# Recognition of a metalloproteinase inhibitor by a helical minibinder

A phenylalanine, followed by a proline and two consecutive cysteines, marks one loop of the metalloproteinase inhibitor 2-like protein from Syngnathidae. This protein was the target for a helical minibinder of 66 residues.

Target sequence: MSWKNFVLPLLLLCLWGPCEEGAQACTCFPMHPQAVYCQADAVVIKAKVVGVTPGTEGRLTKYDINLIETFKGAEKLFTAIYTGPNPAACGVTLTKGVEYLLMGRPDSNASLHVHLCDFYQPWDDLSNKQRDVLYHYGEGCDCTIKTCFSFPCCMTVPTECLWTDFLPKMSNGDQAQNFACIKKRGGSCAWYEGVAHNHRDDLPGHEMETNQ

Starting binder: SKEEAIKKYEKLLEEMKEEKKKNPNGKLTEEEVESYKKKASKIEIKPNDQELFVKIQKKMLEIVKN

This is the structural model for those sequences.
């Protein structure tokens, strides 16, 4: 009787077992882009990625950038952003030559860090409405965006906007893309839908302007 | 449209009231409540119609409770 016959099946079970499930991923709580914008130390910029120095274990990935516009944060000319070396360390992956909307936070040395759970998007992938609401995000930082995961979902105070993108069949992220929660004169908050502007001017609507 | 959404919600609320009457204890079962919640979630409402969304939910809760 040979014990070799019992060892071989056991090794095959180990090859097909839970080894597939050993990878750890960065896990994020869902946040509306405005909620990321409204974090107290948030820096929000448009920038073009012009270089990359890949990170390793114990070293952050550095993206060299050309700063195009600052929407929120200190009047510092950032020349780089920093992120985790890989997705498991919550690092973002950016493409050289692409312009991005980036939301991040400074570290103690005032270096800008972008986390996978922050917000980043290629600028050209933003809708015209999303570009408009970006300029309105600051009007609602005293509001609360309440995430609705199931029915029922109701406001408990007038300063809440109900974020319903996660309800079945409601939308494909429409509130995250095209809406900002803003504070009204009476102190309540409501959803503002972004306005798609003409590509020829920055003013809405059909009013004639002689500024060409 | 908002008018179409209102009509769909009103029809749903009437269906809930009628189904409630058919049950022996005069109440919707948990399974029926979840079914109506799922139907309600499929009615498209623009996000800036938040007051309508909340009003409909309150009416549905009243039917379930009473």
């Amino acid at each position: 009787m040979s014990w070799k016959n019992f060892v071989l099946p056991l090794l095959l079970l180990c090859l097909w077992g839970p080894c597939e499930e050993g990878a750890q991923a960065c896990t994020c709580f869902p946040m509306h882009p405005q909620a990321v914008y409204c974090q107290a130390d948030a820096v929000v910029i448009k920038a073009k990625v012009v270089g990359v120095t890949p990170g390793t274990e114990g070293r952050l990935t550095k993206y060299d950038i050309n700063l195009i516009e600052t929407f929120k944060g200190a009047e510092k000319l950032f020349t780089a952003i920093y992120t985790g070396p890989n997705p498991a360390a919550c690092g973002v992956t950016l493409t050289k030559g692409v312009e991005y909307l980036l939301m991040g936070r400074p570290d103690s040395n005032a270096s800008l860090h972008v986390h996978l759970c922050d917000f980043y998007q290629p600028w050209d992938d933003l809708s015209n409405k999303q570009r408009d609401v970006l300029y309105h995000y600051g009007e609602g930082c005293d509001c609360t965006i309440k995430t609705c995961f199931s029915f029922p979902c109701c406001m408990t105070v007038p300063t809440e906007c109900l974020w319903t993108d996660f309800l079945p069949k409601m939308s494909n992220g429409d509130q995250a893309q095209n809406f900002a929660c803003i504070k009204k004169r009476g102190g309540s908050c409501a959803w503002y839908e972004g306005v798609a502007h003409n590509h020829r001017d920055d003013l809405p609507g059909h009013e004639m302007e002689t500024n060409q | 449209s908002k008018e179409e959404a209102i009509k769909k919600y009103e029809k749903l609320l009437e269906e809930m009231k009628e189904e409630k009457k058919k049950n022996p204890n005069g109440k919707l079962t948990e399974e029926e409540v979840e079914s109506y919640k799922k139907k309600a979630s499929k009615i498209e409402i623009k996000p800036n119609d938040q007051e309508l969304f909340v009003k409909i939910q309150k009416k549905m809760l009243e039917i379930v409770k009473n």

That phenylalanine, F151, belonged to a site made of loops, strands bearing L162, F179 and W191, and a helical segment containing Q175. Nothing was measured in a laboratory: every structure and every effect described here was computed. Each variant was compared with the parent sequence, meaning the best design up to that point, and all mutations were in the binder.

## The junction of helices 2 and 3

Consider N48S, in the binder loop joining helices 2 and 3. Relative to the parent sequence, predicted affinity was neither appreciably raised nor lowered, and the mutation was not kept. Serine preserved a small polar side chain, but neither design could be placed reliably on the target, so their contacts could not be compared.

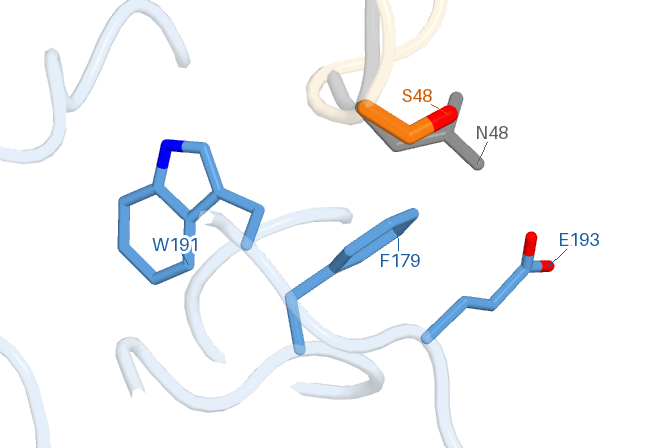
The N48S site, with the old side chain in gray, the new one in orange, and target residues F179, W191 and E193 in blue. Each close-up shows one of several predicted models, with close polar atoms joined by dashes; the discussion ignores those that don't recur across predictions.

Under P47Y/N48P/V54E/Q57M, predicted binding was worse, and the parent sequence stood. These mutations shifted a proline from the end of helix 2 into the loop, put an aromatic ring in its place, and gave helix 3 an acid and a methionine. With no dependable model of the complex, the loss could not be traced to any one of them.

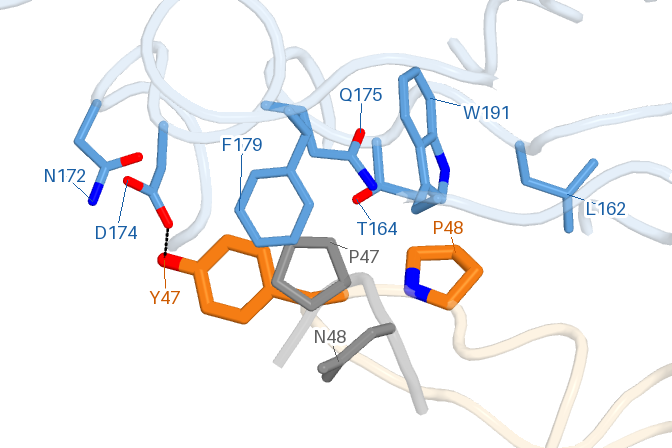
P47Y and N48P, shown with target residues including L162, Q175, F179 and W191.

The modelled interface after F53L was plausibly less stable, and F53 was retained. Leucine kept this helix 3 position hydrophobic but gave up the broad face of the ring. That surface may have mattered, although the binding geometry remained too uncertain to tell.

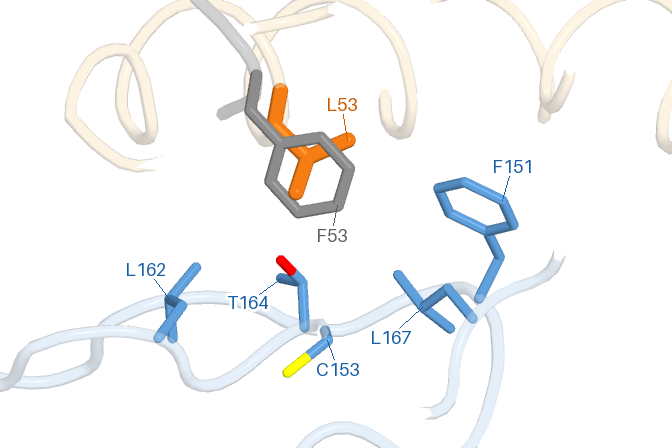
F53L, shown with target residues F151, C153, L162, T164 and L167.

The Q50Y variant probably bound the target worse, according to the prediction, and was discarded. Early in helix 3, a flexible amide able to donate and accept hydrogen bonds had become a bulky phenol. No trustworthy contacts were available to explain the result.

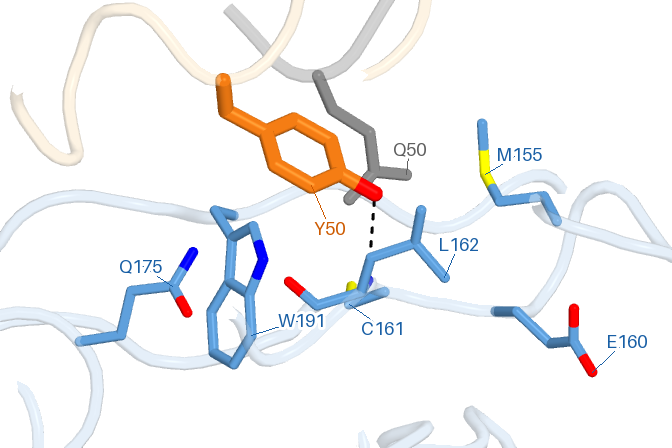
Q50Y, shown with target residues including M155, E160, L162 and W191.

The combined substitution K37M/I45S/P47D/F53L reduced predicted affinity and was not carried forward. Helix 2 lost a positive charge, a branched hydrophobic side chain and its proline, while helix 3 again lost its ring at position 53. F53L had been unfavorable alone and may have contributed, but the complex was again unresolved.

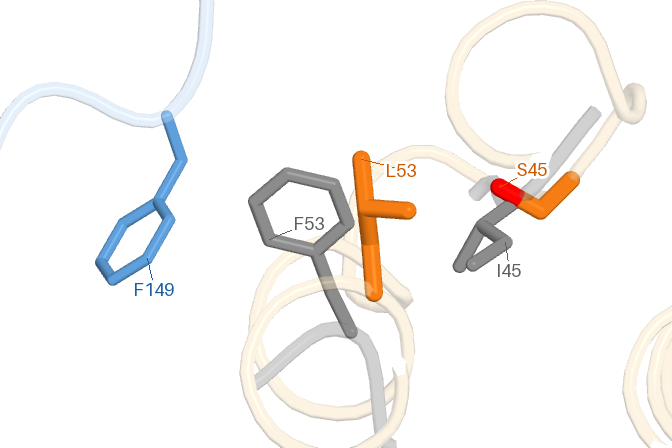
F53L and I45S with target residue F149, the old binder being laid onto the new pose.

## The face of helix 2

The K42H variant was predicted to engage the target about as strongly as the parent sequence did, and was not adopted. A long cationic side chain in helix 2 became a shorter, mostly neutral ring, without giving the binder a well-defined position on the target.

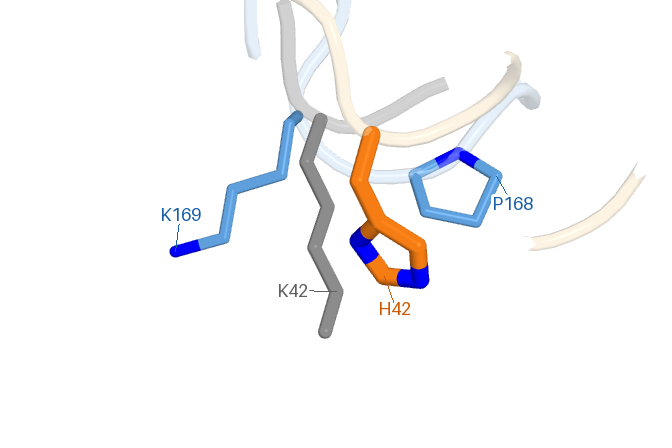
K42H, shown with target residues P168 and K169.

Consider next K42Q. Computed affinity was essentially unchanged, and the parent sequence stayed. Glutamine removed the charge while remaining long and polar, and the placement was still uncertain. Taken with histidine, it suggested that the charge at position 42 mattered little in this background.

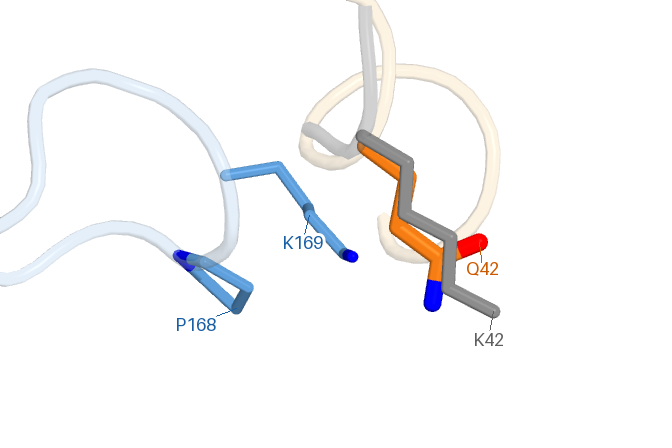
K42Q, shown with target residues P168 and K169.

Under K37Q/K38V/S41R/E44N, all in helix 2, predicted binding was far better, and this variant became the parent sequence. Where no reliable arrangement had existed, the binder now took a definite one. Its Q37 lay against target F151, and V38 against target P168. R41 reached across target F151 and T164, hydrogen-bonded to the side chain and backbone of T164, and formed a salt bridge with D165. N44 had no persistent partner.

Arginine plausibly suited this mixed surface because its aliphatic stem can cover a ring while its guanidinium meets oxygen atoms. Valine likewise offered a compact nonpolar match for proline. The four mutations arrived together, however, so none could be credited alone.

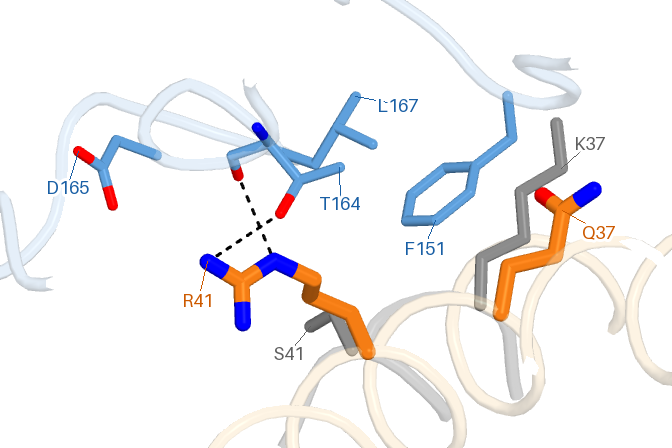
S41R and K37Q with target residues F151, T164, D165 and L167, the old binder being laid onto the new pose.

## Across both helices and the connecting loop

After R41K/N48L/E51K/V54W, the modelled interface was plausibly far less stable, and the variant was dropped. In the parent sequence, binder N48 had hydrogen-bonded to target Q175 and rested on F179 and W191. Binder V54 had fitted against target C154 and M155, while E51 only grazed M155. The variant had no reliable binding geometry. Lysine may have failed to reproduce the hydrogen bonding of R41, leucine lacked the amide of N48, and tryptophan may have been too large for the valine's place.

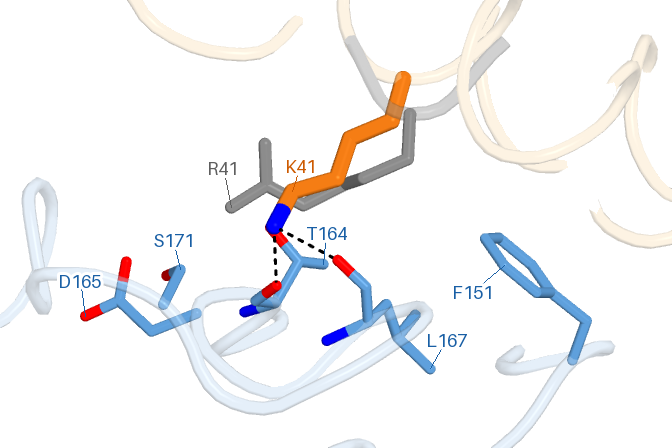
R41K, shown with target residues F151, T164, D165, L167 and S171.

The E34M/Q37K/N48H/F53G variant probably bound far worse, as modelled, and was also set aside. Binder Q37 and F53 had both touched target F151, E34 had brushed P168, and N48 had lain on the target's aromatic strand residues. None of the replacements could be located with confidence. Glycine removed a ring and tends to weaken helices, which offered one explanation, but the restored lysine or the larger histidine could also have contributed.

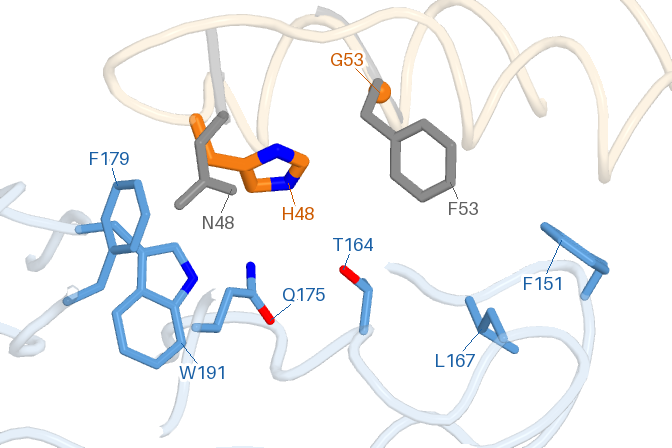
N48H and F53G with target residues including F151, L167, F179 and W191, the variant being laid onto the earlier design's pose.

The E51D substitution was about neutral with respect to predicted affinity, so E51 remained. Both acids made only glancing contact from helix 3 to target M155, consistent with a peripheral position where shortening cost little. Elsewhere, binder V38 gained a contact with target K169, to no evident benefit.

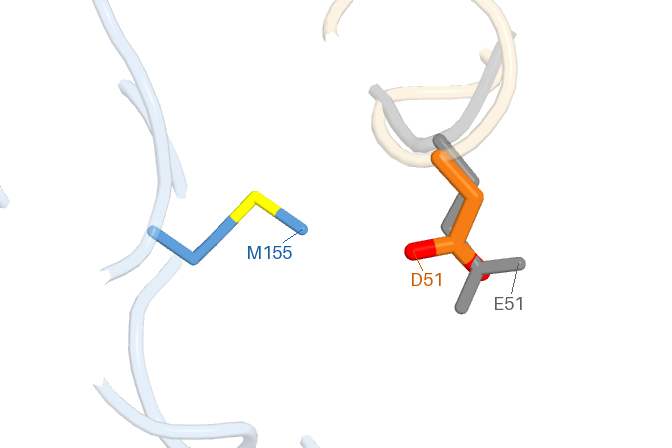
E51D, shown with target residue M155.

The E34G/R41L/N48Q/Q50W variant was predicted to engage the target far less strongly than the parent sequence did, and was not kept. Binder Q50 had nestled against target M155 and L162 while hydrogen-bonding to the backbone of E160 and L162. After the mutations, the complex was no longer well defined. Backbone groups in a strand demand precise geometry, which tryptophan probably could not supply. Leucine also removed the polar head of R41, glutamine lengthened the amide at position 48, and glycine may have loosened helix 2, leaving several possible causes.

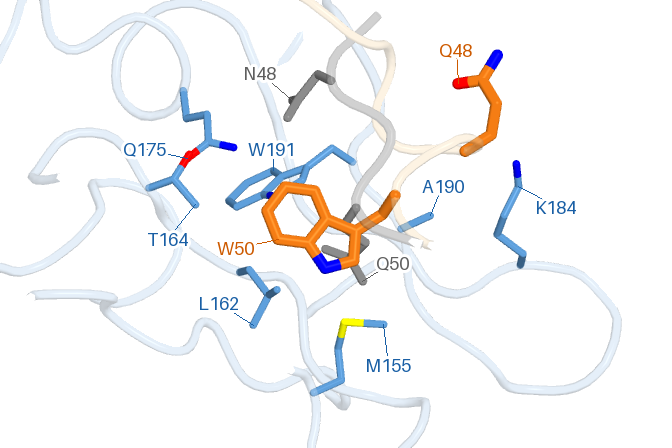
Q50W and N48Q with target residues including M155, L162, Q175 and W191, the variant being laid onto the earlier design's pose.

## The end of helix 2 and its flanking surfaces

Consider P47S, at the end of helix 2. Predicted affinity was greatly raised, and this variant became the parent sequence. Neither proline nor serine made lasting contact with the target, and the differences appeared elsewhere. Binder E34 gained a salt bridge with target K169, Q37 reached P168, and R41 gained a hydrogen bond to the backbone of L167. In exchange, R41 gave up its packing on target F151 and its bond to the T164 side chain, and N48 lost its bond to target Q175.

The effect therefore seemed indirect. Proline restricts the backbone and lacks an amide hydrogen, so serine may have let the helix and loop settle differently. Proline had also been replaced in earlier, unfavorable variants, but with other residues, other accompanying mutations and a different parent sequence.

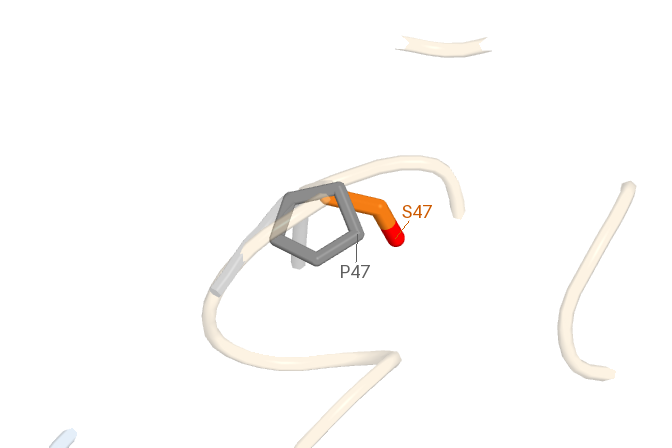
The P47S site, with no target residue near enough to be drawn.

Under V38A/N44M/E51R/L61I, predicted binding was worse, and the parent sequence was retained. Alanine only skimmed target P168, where valine had sat firmly. Binder M44 packed against target T164, whereas N44 had lightly touched T164 and Q175. R51 made fuller contact with target M155 than E51 had, and I61 met P152 as leucine had done. Elsewhere, the binder lost the E34 salt bridge to K169, the Q37 contact with P168 and the R41 bond to the L167 backbone. The added packing apparently did not repay this loosening along the target loop, although no single mutation was isolated as its cause.

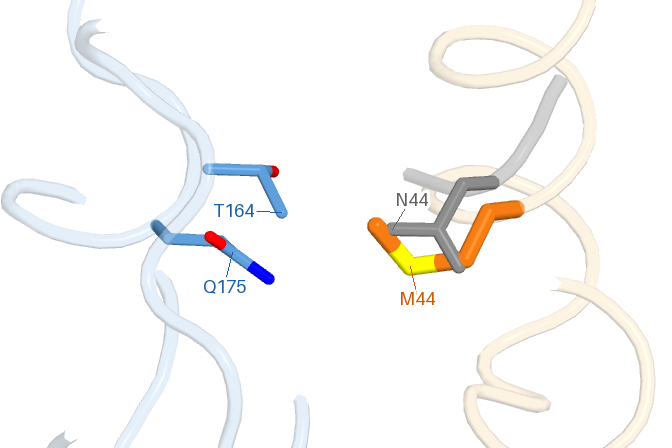
N44M, shown with target residues T164 and Q175.

The computed interface after V38E/N44D/Q50A/E51K was plausibly far less stable, and the variant was rejected. It had no dependable placement on the target. Glutamate put a charge where binder V38 had met the nonpolar ring of target P168, and alanine removed the amide with which Q50 could reach the backbone of target E160 and L162. Either might have been costly, and the altered charges at the lightly engaged positions 44 and 51 could not be excluded.

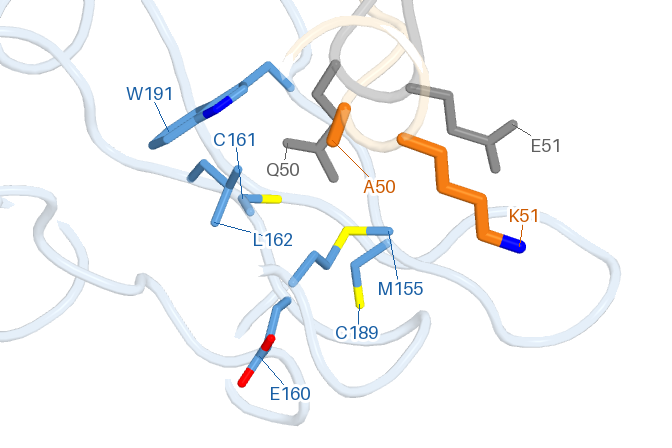
Q50A and E51K, shown with target residues including M155, E160, L162 and W191.

## The assembled interface

The best design overall carried K37Q/K38V/S41R/E44N and P47S. It had a confidently modelled interface and was predicted to bind far better than the starting design.

Final binder: SKEEAIKKYEKLLEEMKEEKKKNPNGKLTEEEVESYQVKARKINIKSNDQELFVKIQKKMLEIVKN

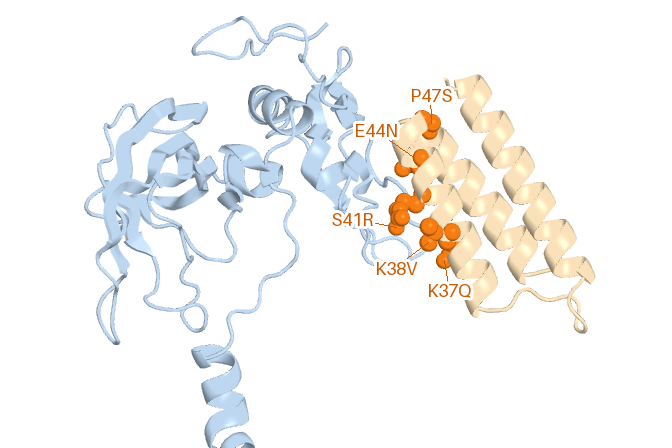
The whole final complex, with the target in pale blue, the binder in pale orange, and side chains that differ from the start as orange spheres.

Along helix 2, the predictions favored an acid at position 34 facing target K169, glutamine at 37 against F151 and P168, and a compact hydrophobic residue such as valine at 38 on P168. Arginine at 41 lay on target T164 and bonded to the L167 backbone, while isoleucine at 45 covered Q175 and F179. At the turn, serine was favored over proline at 47, beside an asparagine at 48 that rested on target F179 and W191 and bonded to the W191 backbone.

Along helix 3, the favored design used glutamines to combine packing with backbone recognition: Q50 bonded to target E160 and L162, and Q57 to C153. Hydrophobic side chains completed the surface, with binder F53 on target F151 and L167, V54 on C154 and M155, and L61 on P152.

The single changes tried at binder positions 42 and 51 made little difference. The predictions disfavored tyrosine at 50 and leucine at 53 in the starting design, and later disfavored combinations that replaced V38, R41, N48 or Q50. Overall, they favored nonpolar cover for the target's rings, with polar side chains placed to reach its exposed backbone.